Review of a nanobody against a Suppressor of fused-like protein

The target was a Suppressor of fused-like domain-containing protein from Bacteroidota.

Target sequence: MSFWDKVKKIMSSGAEESSPDKKDTEITAGGSTVYRYEDQSDDKDPKNLFPEVQCVYLDEIEEHLTKYIAEPDMVFHEIISELVHIDVHWIKPSANYPYHILVTSGMSDLAMHVPDEVENKESYERAELMVVLPADWKIGEEEFQDDNNYWPVYFLKRLARFPHEYKTWLGYGHTIPNGMEAEDIANTGFGCMLLLPPMLSFDEEFLELKTKDGNLINFYAMIPVYKEEMDYKLEEGTDALLDLFDEYGISELVDIDRPNVCKDR

Starting nanobody, numbered sequentially along the chain: EVQLVESGGGLVQPGRSLTLSCAASGFTSGIHSSGWYRQAPGKQRELVAAIAEKYTYYADSVKGRFTISRDNAKNSIYLQMNSLRPEDTALYYCAASGPSRPKDLYWGQGTQVTVSS

Predicted starting complex, target first:
């Protein structure tokens, strides 16, 4: 069984997106719905800088991480937050997981705007994001002054806020390009984030947190990909891209030197 | 029943090398991740090295001197310790987890490494 076969199974049992909701919606040959959004103004309503609803599921998320992965060693807190208050929980390398694991809280404080056509849409309204970094990644307050070290945390926070800002949703298999041209991220050739079930902590019970108040929080791995890989996924579908990842031994662990498996396709 | 049995510890002079071995049994679906911890007297247990598939971790104090490896055919985990120093003196523990419950670590009983002239 390949590394990504379990992900394909999970995604085949999940909700299928199919319905256009706004202008600039189209369906690709690979079955993906493409949403296009106007840039938001930099002028923000000052009332949105201090969200009224904060830390709704923080304790439950920390308990969930502790149960299935490890107790977080440190938390990077936001001081000023727009729409939601996003914290990033850092789990340092251990014998179980010899890499850094960074997980958000606060994204799930608000329900995302899932289209009515999505079956069981209430099950997909709340999510948190995570990223897995190699053990030699430079993490810390001083290290994060360098965008080449900070971009994973930047994108965790940006994408956690994205569905609330644009009144939309994020789900497994979604790709979010870095700007309209999928521009290079920091010192890498990556241009896009792909959201998939977390594989490196592959206990299926981790994927979903049933909250005490009756909501469901999904956890998505944020995986940086090349523009060509996003384009291939849009044309051929997510399963086809995951077959290539299996061929090249690519996992959700960030590796800025990994091959672009879709270069010249 | 899962069992981890360490061997290869002993008394060595500074600058010499040792290889620690950990024989794992009872992991019916194989090993997900494994590593070596050490505990010196009066100190807290610390992670020394870990390996999961192709991903490795080394504590700063041992980088460049220690190498972790795994032999899946033998269900064995190794720690090659080169250029040993007196501060490497500790009880060394093997730890590993299986793929169905990767958070749950199993531990060996430990093997003593003493580095002194």
């Amino acid at each position: 069984m390949s590394f990504w076969d379990k992900v394909k199974k999970i995604m085949s049992s999940g909700a299928e997106e199919s319905s256009p909701d706004k202008k600039d919606t189209e369906i690709t040959a690979g079955g993906s719905t493409v949403y296009r959004y106007e840039d938001q103004s930099d002028d923000k309503d000052p009332k949105n800088l201090f969200p009224e609803v904060q830390c709704v599921y923080l304790d439950e998320i920390e308990e969930h991480l502790t149960k299935y992965i490890a107790e977080p060693d440190m938390v990077f807190h936001e001081i000023i937050s727009e729409l939601v208050h996003i914290d990033v929980h850092w789990i340092k390398p251990s014998a179980n997981y010899p890499y850094h694991i960074l997980v958000t809280s606060g994204m799930s404080d608000l329900a995302m705007h899932v289209p009515d056509e999505v079956e069981n849409k209430e099950s997909y309204e709340r999510a948190e994001l995570m990223v897995v970094l190699p053990a030699d990644w430079k993490i810390g307050e001083e290290e994060f002054q360098d965008d080449n070290n900070y971009w994973p945390v930047y994108f965790l926070k940006r994408l956690a806020r994205f569905p609330h800002e644009y009144k939309t949703w994020l789900g497994y298999g979604h790709t979010i390009p870095n700007g309209m041209e999928a521009e290079d991220i920091a010192n890498t050739g990556f241009g896009c984030m792909l959201l998939l079930p977390p594989m490196l902590s592959f206990d299926e019970e981790f994927l979903e947190l049933k909250t005490k108040d009756g909501n469901l929080i999904n956890f998505y791995a944020m995986i940086p990909v090349y523009k060509e890989e996003m384009d291939y996924k849009l044309e051929e579908g997510t399963d086809a891209l995951l077959d290539l990842f299996d061929e090249y031994g690519i996992s959700e662990l960030v590796d800025i030197d990994r091959p672009n498996v879709c270069k010249d396709r | 029943e899962v069992q981890l049995v360490e061997s290869g510890g002993g008394l060595v002079q500074p600058g010499r090398s040792l290889t620690l071995s950990c024989a794992a049994s009872g992991f019916t679906s194989g090993i997900h991740s494994s590593g070596w911890y050490r505990q010196a007297p009066g100190k807290q247990r610390e992670l020394v090295a870990a390996i999961a598939e192709k991903y490795t971790y080394y504590a700063d104090s041992v980088k460049g001197r220690f190498t972790i490896s795994r032999d899946n055919a033998k269900n064995s985990i190794y720690l090659q310790m080169n250029s040993l120093r007196p501060e490497d003196t500790a009880l060394y523990y093997c730890a590993a987890s299986g793929p169905s419950r990767p958070k749950d670590l199993y531990w060996g009983q430990g093997t003593q490494v003493t580095v002194s002239s």

All structures and outcomes here were computed rather than measured, and real binding may differ.

Predicted binding to the target after S34F+A52G was greatly reduced. In the starting design, binder S34 in CDR1 had only grazed target A95, while binder A52 in CDR2 had rested against target P98. The mutant could not be placed reliably on the target, so its contacts were unknown. A phenyl ring may have been too bulky at 34, and glycine would have removed the methyl group that met the proline. The starting design remained the parent.

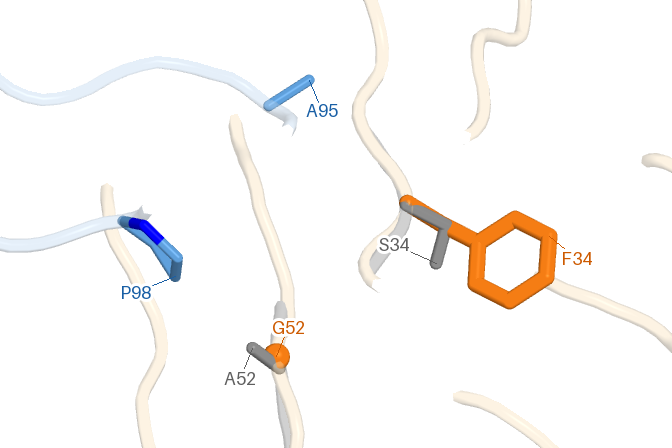
S34F+A52G laid onto the parent's pose near target A95 and P98, with old side chains in gray, new ones in orange and target residues in blue. Only one of the repeated predictions is pictured each time, with dashes for its possible hydrogen bonds; the discussion ignores those that don't recur across predictions.

For Y55I+L105N, predicted affinity declined from that of the parent. Binder Y55 in CDR2 had lain against target Y99 and L253 and hydrogen-bonded to target S251. Binder L105 in CDR3 had covered target A95 and N96. No dependable pose emerged for the mutant. Losing the ring and hydroxyl at 55, or putting a polar amide in place of leucine at 105, could each have contributed. Neither change was kept.

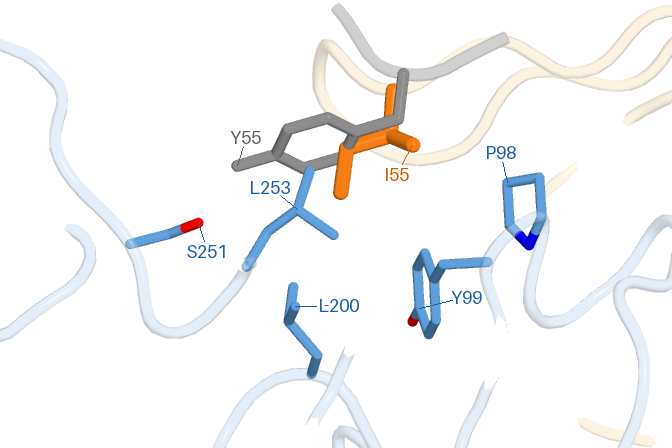
Y55I with target P98, Y99, L200, S251 and L253.

Following H32N+S100D, the complex was predicted to be more stable. Binder H32 had made only glancing contact with target N96, Y97 and L200, whereas N32 formed a hydrogen bond to target S201. Binder D100, like the serine before it, only brushed target D203. Binder Y55 also changed partners, losing its bond to target S251 while gaining contact with target P98 and P134 and a hydrogen bond to the backbone of A135. A compact amide plausibly suited the target serine better than an imidazole did, although the two changes were not tested apart. This mutant became the parent.

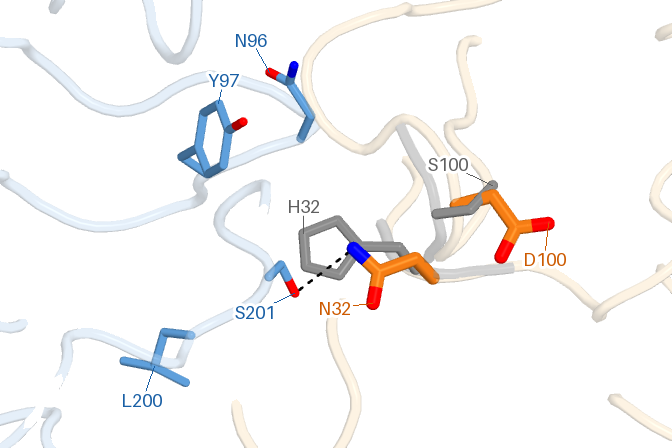
H32N+S100D with target N96, Y97, L200 and S201.

The K54Y+K103L form of the binder was expected to grip the target far less tightly. Binder K54 had scarcely reached target G249, but binder K103 had stretched along target K67, Y68 and I69, with its backbone hydrogen-bonded to target N96 and Y97. The mutant's position was too uncertain to show what replaced these contacts. Leucine may have fitted that helical patch poorly, or tyrosine may have been too bulky at 54. The parent was retained.

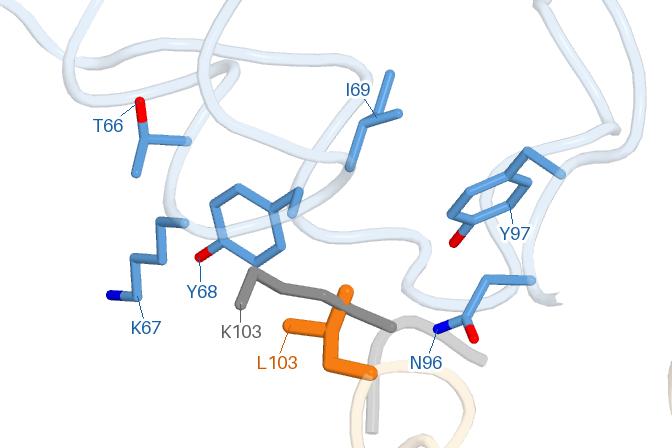
K103L with target T66 to I69, N96 and Y97.

Modelled binding after Y55F+L105D fell sharply. Binder Y55 had sat among target P98, P134, A135 and L253, and phenylalanine lacked the hydroxyl needed for its bond to the A135 backbone. Aspartate at binder 105 brought a charge to where leucine had covered target A95 and N96, and burying a charge without a partner is usually costly. Either explanation was plausible, but there was no trustworthy pose to separate them. Both changes were dropped.

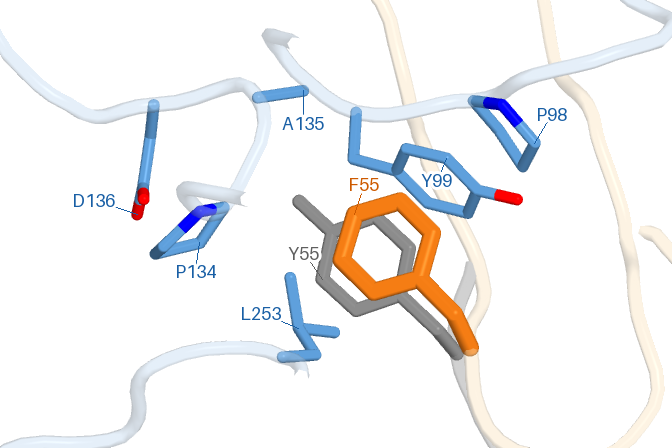
Y55F with target P98, Y99, P134, A135, D136 and L253.

A52G+Y55R brought a large decline from the parent in computed affinity. Binder A52 and Y55 had both touched target P98, and the tyrosine had also met target P134, A135 and L253. The mutant found no well-defined placement. A flexible, charged arginine seemed a poor match for this largely nonpolar surface, and glycine may have loosened CDR2. Both mutants containing A52G had now fared badly, though each carried a second change. The parent stood.

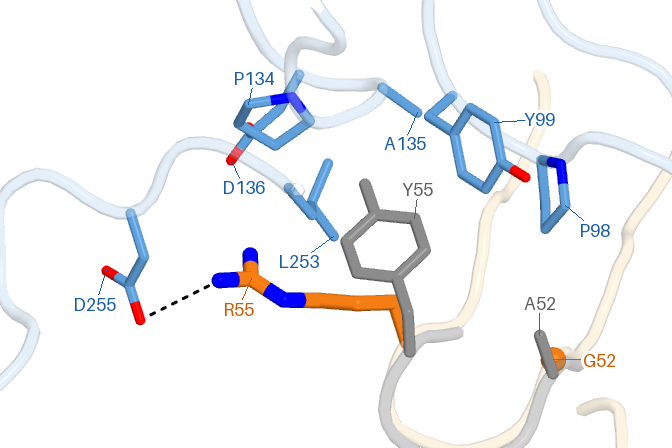
A52G+Y55R with target residues including P98, P134, A135, D136, L253 and D255.

Following N32D+G35D, the modelled complex was much less stable. Binder N32 had hydrogen-bonded to target S201, and binder G35 had lain at the edge of contact with target A95. Aspartate kept the shape of asparagine but lost its hydrogen-bond donor, while at 35 it added a charged side chain where there may have been little room. These remained inferences, since the mutant's pose was unresolved. Neither change was carried forward.

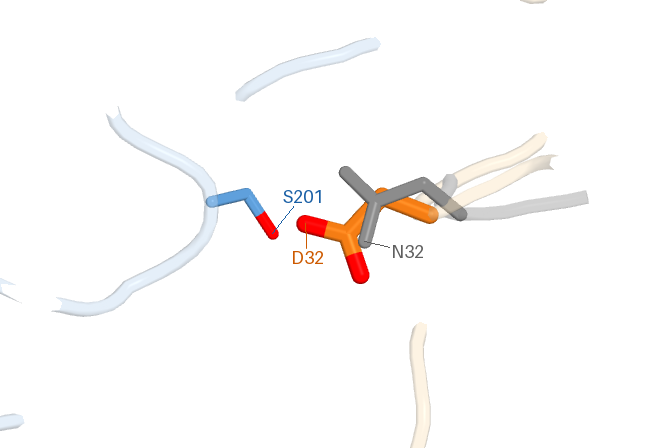
N32D laid onto the parent's pose beside target S201.

The Y55N+K103V form was predicted to hold the target more tightly. Binder N55 gave up the tyrosine's contacts with target P134 and A135, but hydrogen-bonded to the backbone of target P98 and lay against target Y99 and L253. Binder V103 no longer reached target K67, yet kept contact with Y68 and I69 and the backbone bonds to target N96 and Y97. Elsewhere, binder R101 gained a salt bridge with target D203, and binder P102 settled against target Y97. A small, beta-branched valine may have steadied CDR3 while still covering the nonpolar part of the helix, and asparagine may have worked by finding a substitute backbone bond. Neither could take sole credit, and both passed into the new parent.

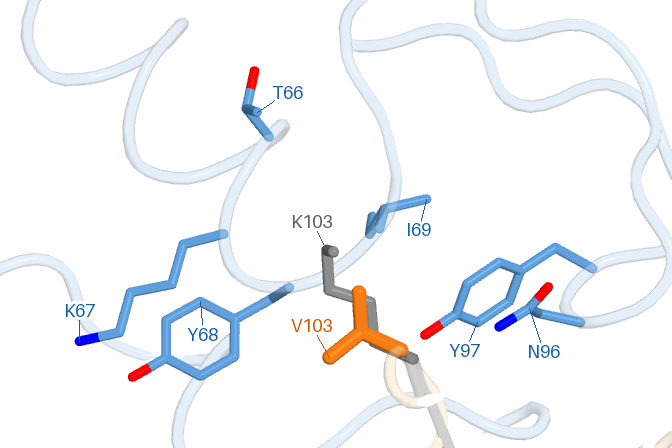
K103V with target T66 to I69, N96 and Y97.

Expected binding after Y57W+R101Y was much weaker. Binder Y57 had fitted against target P93 and A135, where the larger indole may not have found space. Tyrosine at binder 101 could not have maintained the arginine's salt bridge with target D203. Without a credible pose for the mutant, the loss could not be assigned to either change, and the parent stayed as it was.

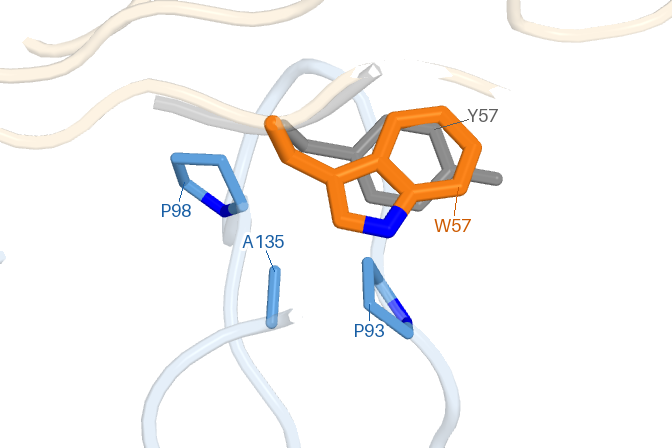
Y57W laid onto the parent's pose with target P93, P98 and A135.

With N32Q+N55L, predicted affinity dropped far below the parent's. Both binder asparagines had made hydrogen bonds, N32 to target S201 and N55 to the backbone of target P98. Glutamine's extra methylene may have carried the amide past its partner, and leucine's side chain could form no hydrogen bond at all. The mutant had no reliable placement and was set aside.

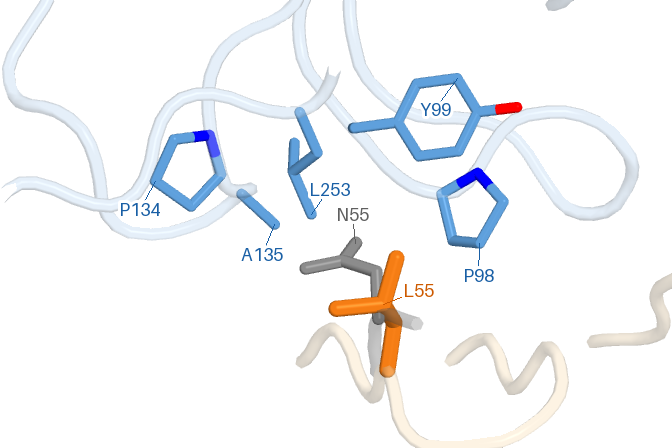
N55L with target P98, Y99, P134, A135 and L253.

Following K54S+N55L, the complex was computed to be far less stable. In this parent, binder K54 had hydrogen-bonded to the backbone of target G249 and leaned on target S251, a reach that serine probably lacked. Leucine at binder 55 again removed the amide that had bonded to target P98, and again the pose was indeterminate. Two losses with N55L suggested that nonpolar contact alone was insufficient there, although neither mutant isolated that change. The parent was kept.

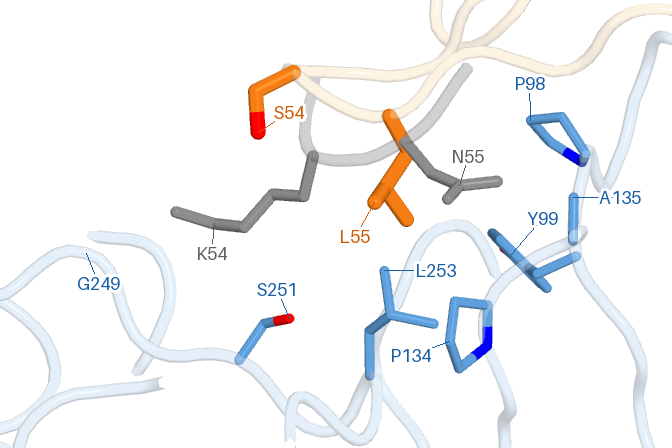
K54S+N55L laid onto the parent's pose with target residues including P98, Y99, G249, S251 and L253.

The N55Y+P99R form was modelled as gripping the target more tightly. The restored binder Y55 spread across target P98, P134, A135 and L253, bonding to the backbone of A135 instead of P98. Binder position 99 made no consistent target contact as either proline or arginine, so any effect there was presumably indirect, perhaps through the shape of CDR3. The salt bridge between binder R101 and target D203 disappeared, which suggested that it was dispensable. The tyrosine's broader coverage may have helped, but the reverse change had also been part of a gain, so these pairs did not rank tyrosine against asparagine. This mutant became the parent.

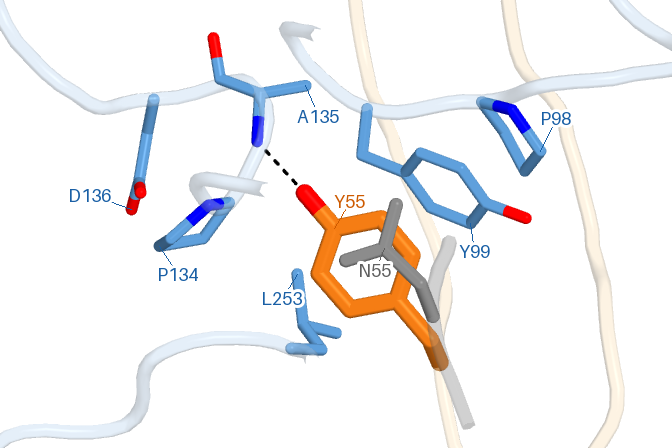
N55Y with target P98, Y99, P134, A135, D136 and L253.

Predicted binding after D100G+V103K was strongly reduced. Binder K103 kept the valine's contacts and regained both contact with target K67 and a backbone bond to target Y97. Binder G100 lightly touched target D203, whereas D100 had had no steady partner in this parent. The contacts therefore did not explain the loss. Glycine may have made CDR3 too flexible, or valine may have supported the loop better than lysine. Neither change was adopted.

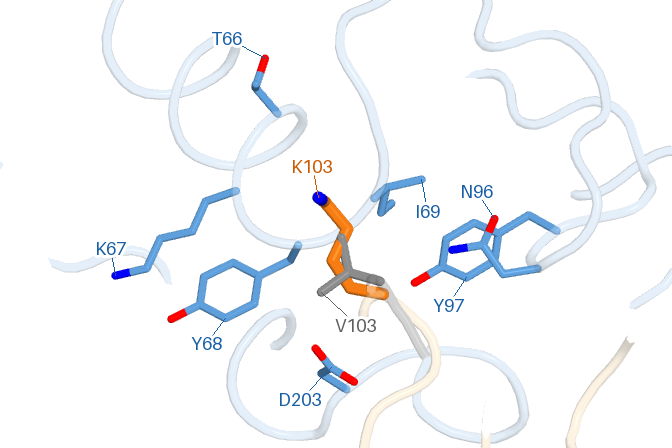
V103K with target T66 to I69, N96, Y97 and D203.

For Y55W+S97Y, computed affinity declined steeply from the parent's. Tryptophan at binder 55 was larger than tyrosine and lacked the hydroxyl that had reached the backbone of target A135. Binder S97 had only skimmed target N96, and a ring there may have crowded that loop. The mutant could not be positioned with confidence, so both explanations were tentative. The parent was retained.

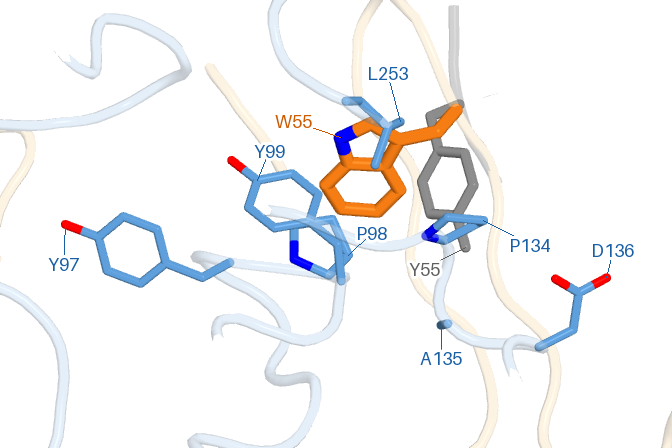
Y55W laid onto the parent's pose with target residues including P98, P134, A135 and L253.

The best design overall was the N55Y+P99R mutant, which differed from the start by H32N+P99R+S100D+K103V. Its predicted binding was far better than the starting nanobody's, and its interface was modelled with moderate confidence.

Final sequence: EVQLVESGGGLVQPGRSLTLSCAASGFTSGINSSGWYRQAPGKQRELVAAIAEKYTYYADSVKGRFTISRDNAKNSIYLQMNSLRPEDTALYYCAASGRDRPVDLYWGQGTQVTVSS

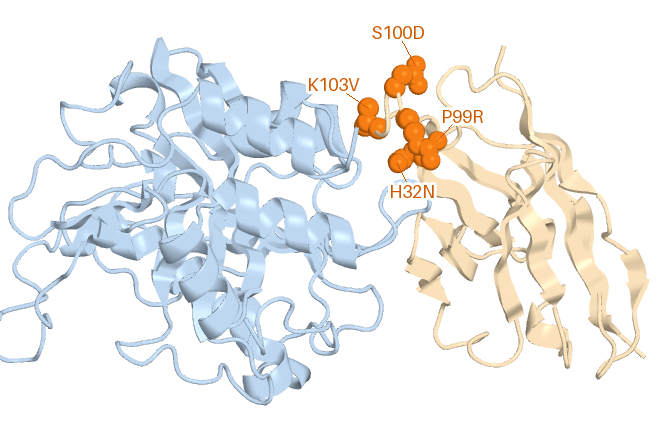
The whole final complex, with the target in pale blue, the binder in pale orange and the side chains that differ from the start as orange spheres.

The predictions favored a binder that enclosed the target loop from P93 to P98. Binder S33, S34 and Y37 hydrogen-bonded to the backbone of target A95, the backbones of binder P102 and V103 bonded to target N96, and binder L47, A50, Y57 and L105 supplied nonpolar contact around the loop. Beyond that core, they favored a short, neutral amide at binder 32 for target S201 and a compact valine at binder 103 for target Y68 and I69. At binder 55 they favored an uncharged side chain able to bond to the target backbone, either tyrosine or asparagine. Binder R99 and D100 belonged to the best design without a clear contact role.

The predictions disfavored mutants with larger aromatic residues at binder 34, 54, 55, 57, 97 or 101, aspartate at 32, 35 or 105, or glycine at 52 or 100. The same held for glutamine at 32, serine at 54, leucine at 103, asparagine at 105, and purely nonpolar residues or arginine at 55. Because every mutant carried two changes, each of these single-position preferences remained an inference.